Tuning a minibinder against a Treponema pedis toxin

The starting design was an 81-residue helical minibinder that laid its first helix across a positively charged face of a RelE/StbE family addiction module toxin from Treponema pedis. Nothing here was measured experimentally; both the structures and the effects on binding were computational predictions.

Target: MTVVLTNAAKKNLKALDKTAAKEIIKYLREIERLENPKIKGKSLKGNLSGLWRYRVMNYRILCRILEDKMIIYVIKIGHRKDVYSRIPVQV

Starting design: GEEPPSPEDEDEFVDAYLELVAAARAGGMDSPRFQRALDEVVRVARRMGITTVDELRSELRSLDIGVDPERYIENLRRRLQ

Backbone model:
Amino acid sequence: MTVVLTNAAKKNLKALDKTAAKEIIKYLREIERLENPKIKGKSLKGNLSGLWRYRVMNYRILCRILEDKMIIYVIKIGHRKDVYSRIPVQV
Amino acid sequence: GEEPPSPEDEDEFVDAYLELVAAARAGGMDSPRFQRALDEVVRVARRMGITTVDELRSELRSLDIGVDPERYIENLRRRLQ
Repeated sequence: MTVVLTNAAKKNLKALDKTAAKEIIKYLREIERLENPKIKGKSLKGNLSGLWRYRVMNYRILCRILEDKMIIYVIKIGHRKDVYSRIPVQV
Repeated sequence: GEEPPSPEDEDEFVDAYLELVAAARAGGMDSPRFQRALDEVVRVARRMGITTVDELRSELRSLDIGVDPERYIENLRRRLQ
């Protein structure tokens, strides 16, 4: 699977301190190596249905897993207390 | 027992709230699924030390998931008692 960040997610990542950003990048590279990316993380329900959530320290990574294209599309990266607000809907 | 909130408890609370929204959309607020989802939200909230409806409302609003929690507050209040 290939991890692809949206422009919004790239901005989220750049806004984090360097240590947090490094850990998130390391985690995403580990996810790329998984035969099944869904063995980690969890699907979201309700009005966030269609998103997948990964956890890295106090941060969360929200993405869409497009298995037919072999792409994990990262939509948002943020602190666990505020990652769920104003999620881009167009991806 | 009652423990201080953990990141895992907060994730579980988010998931319980999202399931409540899903259940309401799928079968309405009288469905067995919705009733179980109410219980789950209250159970996780209590583990996080949330004991009043005002605390619960505040926590749900802070998530800001794009759904107005006032829709569910009366149901949650009755379960929290």

The binder's E8, D11 and D15 reached the target's strand arginines, R53, R55 and R60, while its E10, D15 and E19 paired with arginine and lysines in the target's loops. Between these salt bridges, binder V14 and L18 made nonpolar contacts. A binder loop carrying D64, I65 and V67 lay beside target N47 and S85. All changes below were made to the binder.

Relative to the starting design, L18A/R25E/D64E sharply lowered predicted affinity. In helix 1, L18 had nestled against target L44, K45 and L48, and R25 against target N47, while D64 in the loop had touched target S85. The variant could not be placed reliably on the target, so its new contacts were unknown. Alanine probably left the leucine's space unfilled, though the other changes may have contributed.

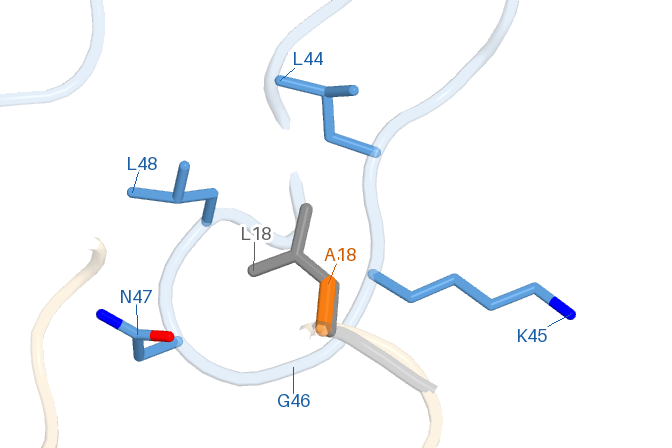
L18A is overlaid on the earlier pose near target L44, K45 and L48, with the old side chain gray, the new one orange and target residues blue. Here and below, any dashes link polar atoms that lie close in one sampled model; the text goes by what most predictions agree on, which may be fewer bonds.

For R25F/L63G/I65V, modelled binding was much weaker than that of the starting design, with no dependable binding position. R25 had rested on target N47, I65 had hydrogen-bonded to it through the backbone, and L63 in helix 3 had only grazed target Y84 and S85. Valine retains that backbone, so the contacts offered no clear explanation. Glycine may have destabilized the helix.

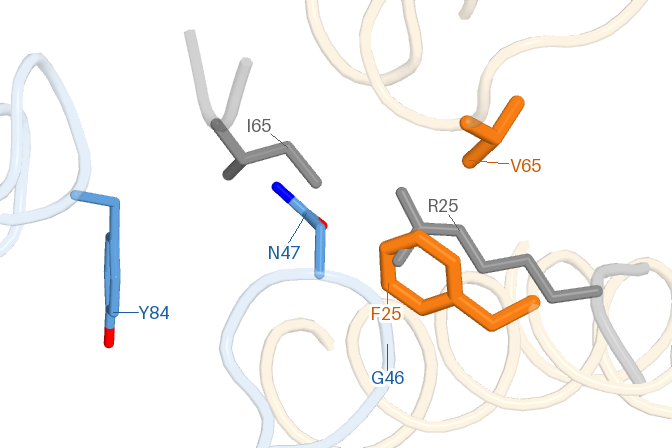
R25F and I65V are overlaid on the earlier pose beside target G46, N47 and Y84.

The computed affinity of E19G/R25M/L63A came out far behind the starting design, and its placement was uncertain. Glycine removed the helix 1 carboxylate that had paired with target K45, and it also favors helices poorly. Methionine replaced the arginine beside target N47, and alanine shortened a leucine that had scarcely reached the target. Any of these could have mattered.

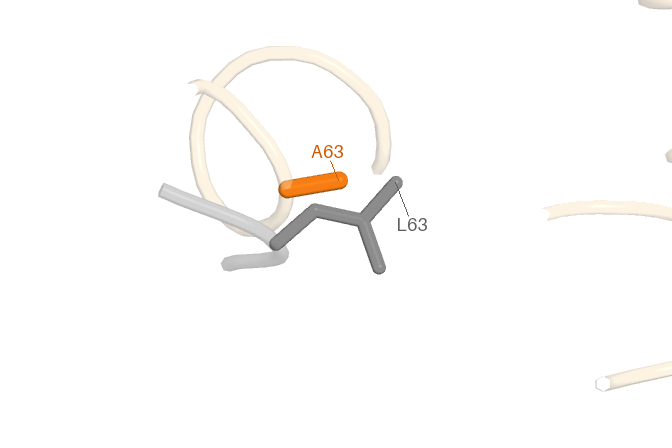
L63A is overlaid on the earlier pose, with no target residue close enough to be drawn.

The variant P7D/L18A/R25Q brought a large predicted loss of affinity and no trustworthy complex. P7, early in helix 1, had leaned on target R80, and glutamine replaced the arginine by target N47. Aspartate might have complemented R80, but L18A again withdrew nonpolar bulk from target L44 and L48. That recurrence pointed toward L18, although position 25 had changed both times too.

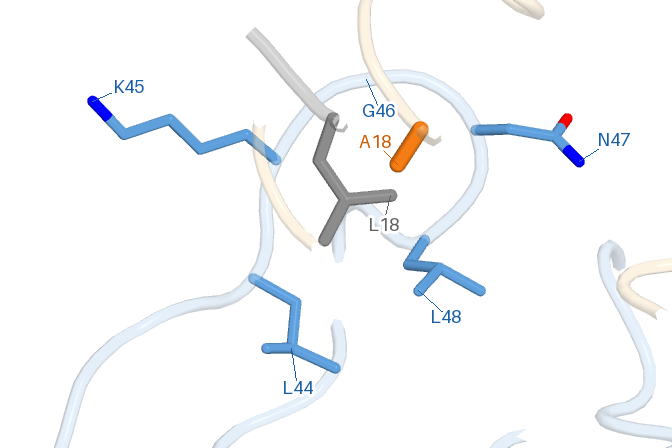
L18A is shown beside target L44, K45 and L48.

Against the starting design, E8R/D11N/L18V greatly reduced expected affinity, leaving the binding mode unresolved. E8 had formed a salt bridge with target R55, and D11 with target R55 and R60 while lying against R53. Arginine and asparagine turned this acidic pair into a positive and a neutral residue, a likely mismatch for an arginine cluster. Valine also had less reach than L18.

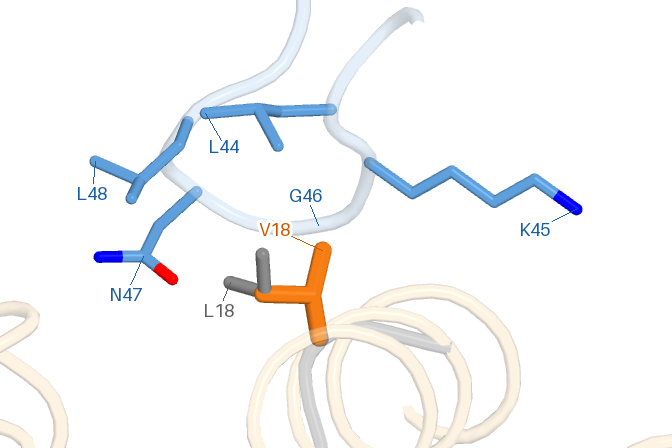
L18V is overlaid on the earlier pose near target L44, K45 and L48.

With E8V/E10I/D15I, predicted binding was far weaker than at the start, and no convincing arrangement emerged. These helix 1 acids had all made salt bridges: E8 to target R55, E10 to target R80 and K81, and D15 to target K42 and R53. Nonpolar replacements would have covered those positive charges without compensating them.

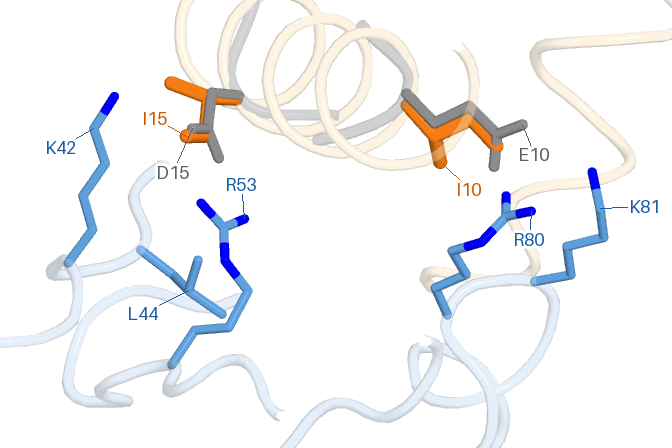
D15I and E10I are overlaid on the earlier pose near target K42, R53, R80 and K81.

The modelled affinity of V14I/R25G/I65L came out ahead of the starting design. I14 kept the valine's contact with target Y84, now with a slightly larger side chain. L65 preserved the backbone hydrogen bond to target N47 and also settled against Y84, while G25 gave up the arginine's contact with N47. Fuller packing around the tyrosine, or less positive charge near a basic surface, could have explained the gain. All three changes were carried forward in the best design so far.

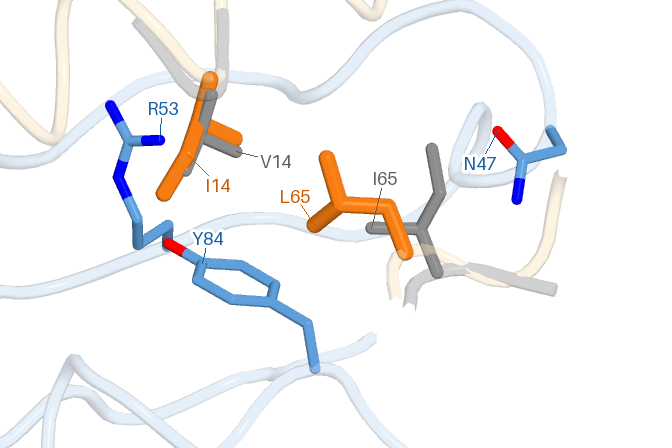
I65L and V14I are shown with target N47, R53 and Y84.

The variant E10R/D11E/D64F gave a steep predicted drop from the best design so far and could not be positioned with confidence. Arginine put a positive charge where E10 had paired with target R80 and K81, making repulsion plausible. Glutamate kept D11's charge but lengthened its reach toward target R55 and R60, and phenylalanine added bulk to the loop by target S85.

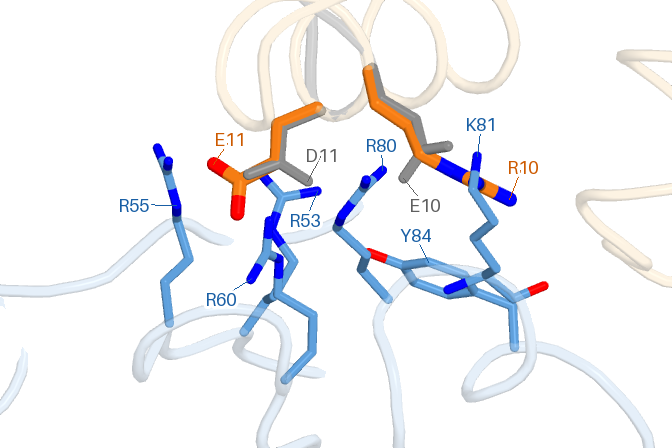
D11E and E10R are overlaid on the earlier pose near target R53, R55, R60, R80 and K81.

Compared with the best design so far, E10Q/D15L/S62G cut computed affinity heavily, and its contacts could not be assigned. Glutamine resembles glutamate in shape but lacks the charge that had engaged target R80 and K81. Leucine likewise could not replace D15's salt bridges to target K42 and R53. S62 in helix 3 had only brushed target K81, so the lost acids seemed the likelier cause.

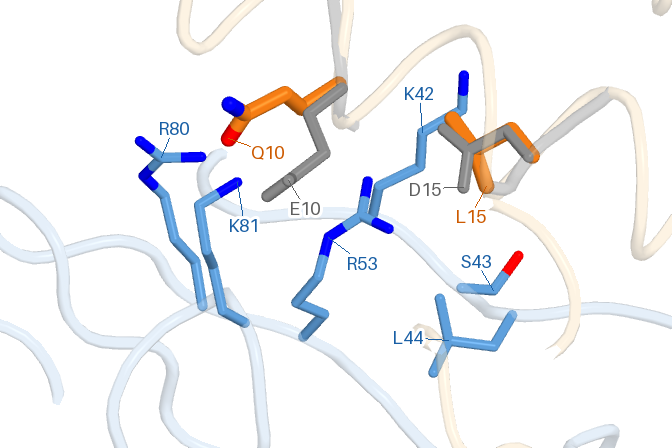
D15L and E10Q are overlaid on the earlier pose near target K42, R53, R80 and K81.

For E10H/D11E/D15K, expected binding was much weaker than that of the best design so far, with no settled geometry. Lysine reversed the charge facing target K42 and R53, and histidine, usually neutral, was a poor substitute for the acid at target R80 and K81. With those changes alongside it, the conservative D11E could not be judged alone.

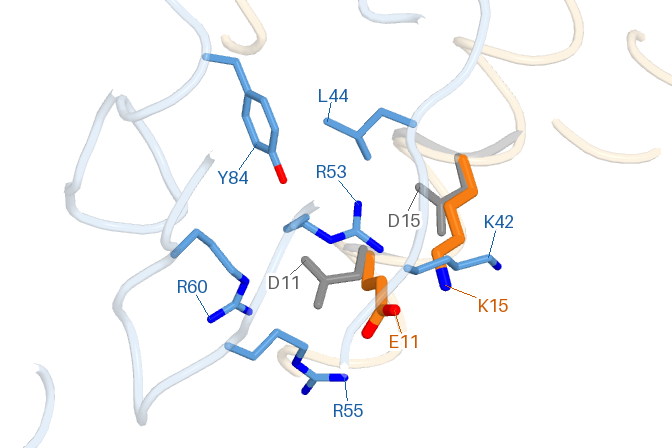
D11E and D15K are overlaid on the earlier pose near target K42, R53, R55 and R60.

The predicted affinity of E8F/A22E/D64N fell far behind the best design so far, and its placement remained doubtful. Phenylalanine removed the acid by target R55, and asparagine neutralized the loop residue touching target S85. Glutamate lengthened a helix 1 alanine that had just skimmed target G46. Lost charge or aromatic crowding may have been responsible.

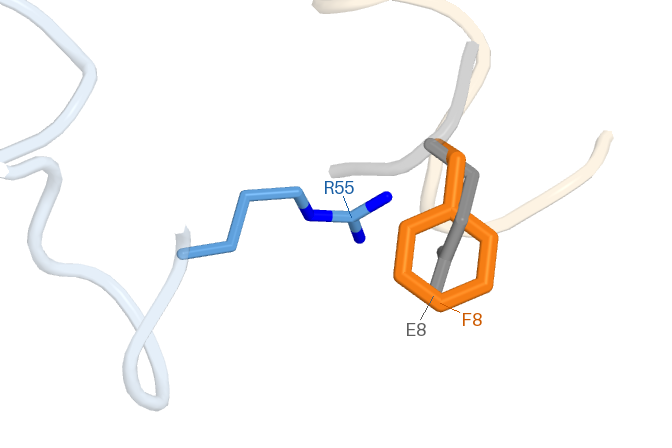
E8F is overlaid on the earlier pose beside target R55.

The variant Y17F/A22E/V44A brought a predicted gain over the best design so far. Where alanine had hardly reached, E22 lay along target K45 and hydrogen-bonded to the backbone of target G46, whose lack of a side chain leaves it accessible. Binder positions 17, in helix 1, and 44, in helix 2, made no consistent target contact before or after. Binder R33 now sat near target K45, a potentially repulsive pairing.

E22 offered the most direct explanation, although the other changes could have adjusted the fold. Its success here also suggested that the previous variant had suffered from E8F or D64N. All three new changes joined the best design so far.

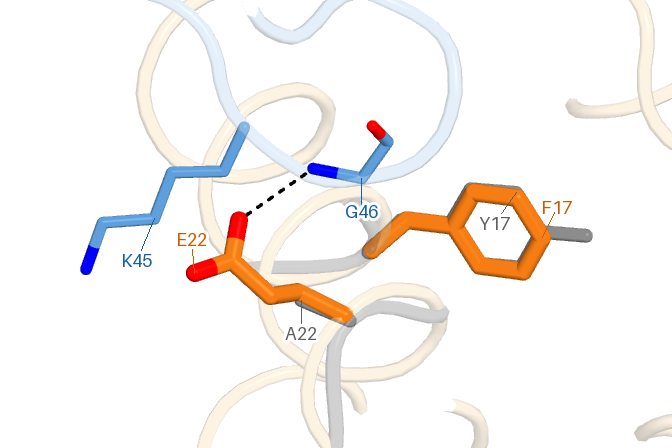
A22E and Y17F are shown with target K45 and G46.

With the updated design as the baseline, E8G/E10M/V67L lowered predicted affinity severely and yielded no reliable complex. By now E8 only grazed target R55, whereas E10 both lay against target K81 and formed salt bridges with it and R80. Methionine could have mimicked the packing but not the charge. Glycine may also have loosened helix 1, and leucine altered the loop's fit against target N47.

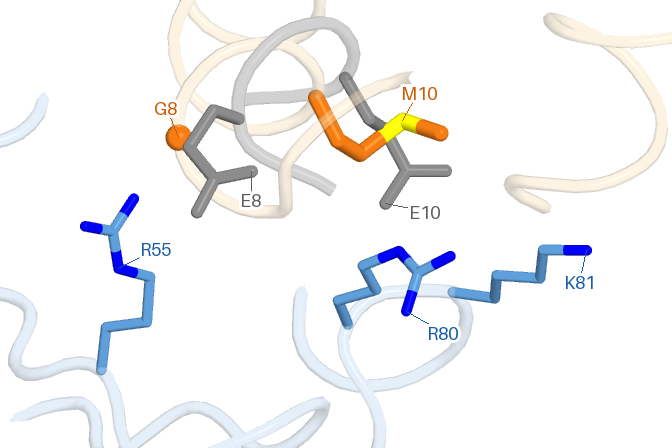
E10M and E8G are shown with target R55, R80 and K81.

For L18Y/E19S/V21Y, modelled binding was far weaker than that of the best design so far, and the binder found no clear seat. L18 had fitted against target L44, K45 and L48, and V21 against target G46, so tyrosines may have overcrowded this stretch. Serine also removed E19's salt bridge to target K45. Both smaller and larger replacements for L18 had now accompanied losses, consistent with a need for a close fit.

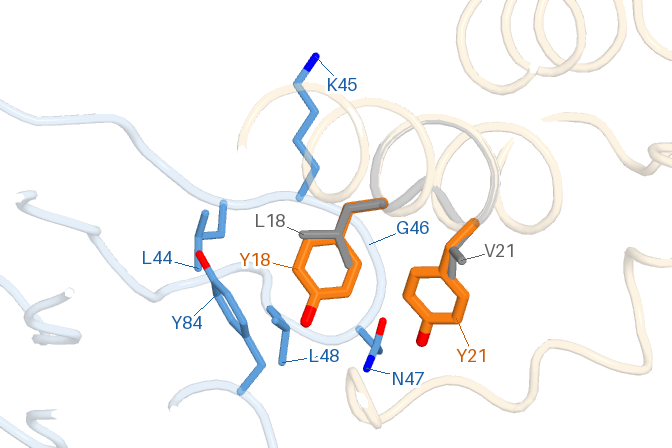
L18Y and V21Y are overlaid on the earlier pose near target L44, K45, G46 and L48.

The computed affinity of E10Q/D11W/E22A came out a long way behind the best design so far, without a credible binding position. Tryptophan put a large neutral ring where compact D11 had met target R53, R55 and R60. Glutamine neutralized the partner of target R80 and K81, and alanine could not make E22's hydrogen bond to target G46.

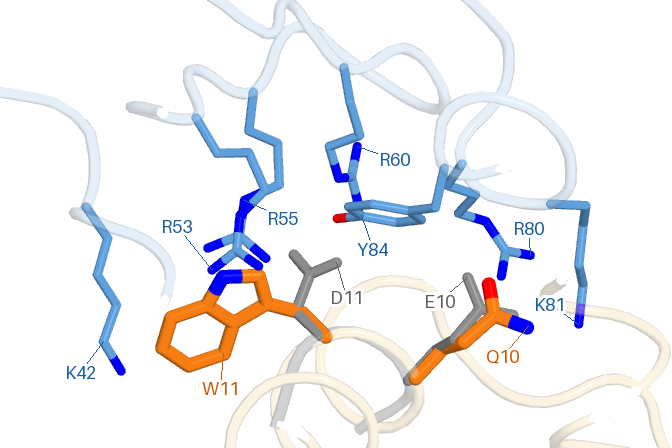
D11W and E10Q are overlaid on the earlier pose near target R53, R55, R60, R80 and K81.

The variant P7V/E10Q/L65V produced a large predicted loss against the best design so far, leaving its interface undefined. P7 and E10 had both engaged target R80, and neither replacement offered it a negative charge. In the loop, valine was probably too short to reproduce L65's contact with target Y84.

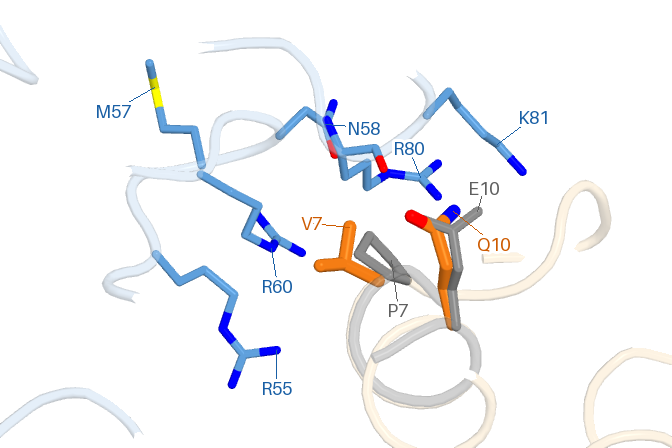
P7V and E10Q are overlaid on the earlier pose near target R55, R80 and K81.

Relative to the best design so far, E10K/D15Y/E19Q reduced expected affinity drastically, and no firm placement emerged. Lysine brought a like charge toward target R80 and K81, while tyrosine and glutamine removed the acids serving target K42, R53 and K45. The charge match was probably spoiled along much of helix 1.

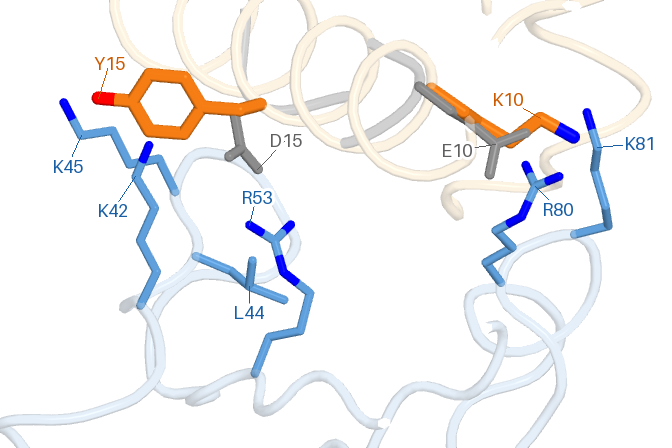
D15Y and E10K are overlaid on the earlier pose near target K42, R53, R80 and K81.

With E8Q/D11Y/V67Y, predicted binding was much weaker than that of the best design so far, and the complex was poorly defined. E8's contact had been marginal, so suspicion fell more on losing D11's salt bridges to target R55 and R60. A bulky tyrosine in place of V67 might also have crowded target N47.

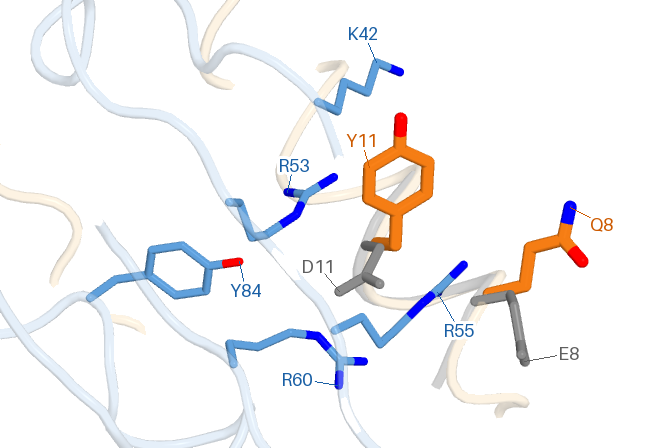
D11Y and E8Q are overlaid on the earlier pose near target R53, R55 and R60.

The modelled affinity of M29G/S31D/L65K came out far behind the best design so far. Loop positions 29 and 31 stayed out of regular contact with the target. K65 lost the leucine's contact with target Y84 and its backbone hydrogen bond to target N47, and instead approached the like-charged target R86. Binder D64 also lost contact with target S85. Binder R33 was no longer close to target K45, but any relief was apparently outweighed. The contacts implicated L65K, though it was not tested alone.

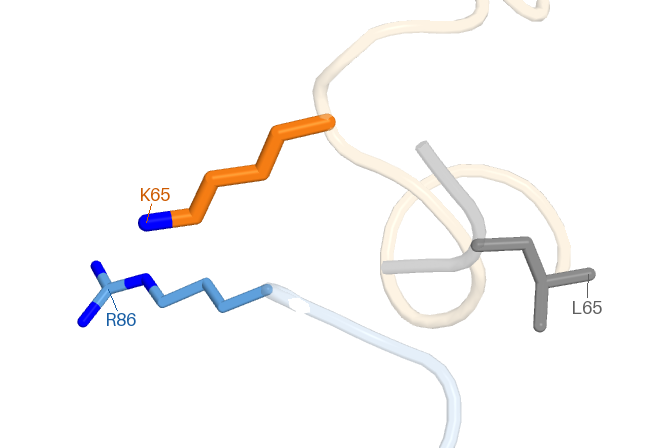
L65K is shown near target R86, with the old binder laid onto the new pose.

The best design overall was therefore the one carrying V14I/Y17F/A22E/R25G/V44A/I65L. It was predicted to bind far better than the starting design, with a confidently modelled interface.

Final design: GEEPPSPEDEDEFIDAFLELVEAAGAGGMDSPRFQRALDEVVRAARRMGITTVDELRSELRSLDLGVDPERYIENLRRRLQ

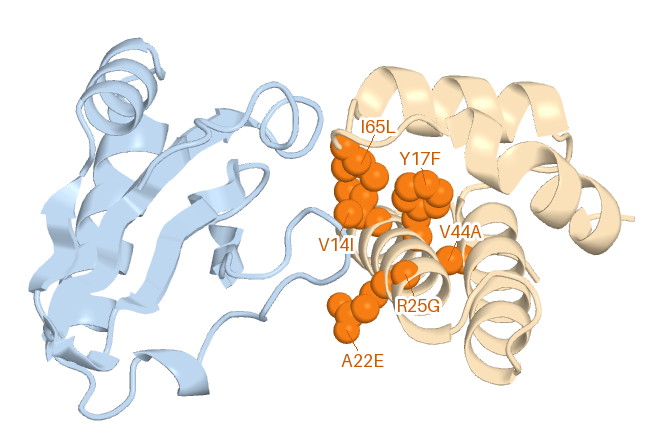
The final complex is shown with the target pale blue, the binder pale orange and the side chains that differ from the start as orange spheres.

For this target, the predictions favored an acidic helix with closely fitted nonpolar residues between its charges. Binder E10 served target R80 and K81, D11 served R55 and R60, D15 served K42 and R53, and E19 served K45. Binder E22 added a hydrogen bond to the backbone of target G46.

The favored nonpolar residues were mostly medium-sized and aliphatic: binder L18 against target L44 and L48, I14 and L65 against target Y84, V21 against target G46, and V67 against target N47. Binder P7 and D64 supplied contacts with target R80 and S85, while the arginine at binder position 25 was dispensable in the company of I14 and L65.

The predictions argued against neutralizing or reversing the interface acids, resizing L18, crowding snug sites with aromatic rings, and placing a positive charge at binder position 65. Because every variant combined several changes, the overall pattern was better supported than the verdict on any single residue.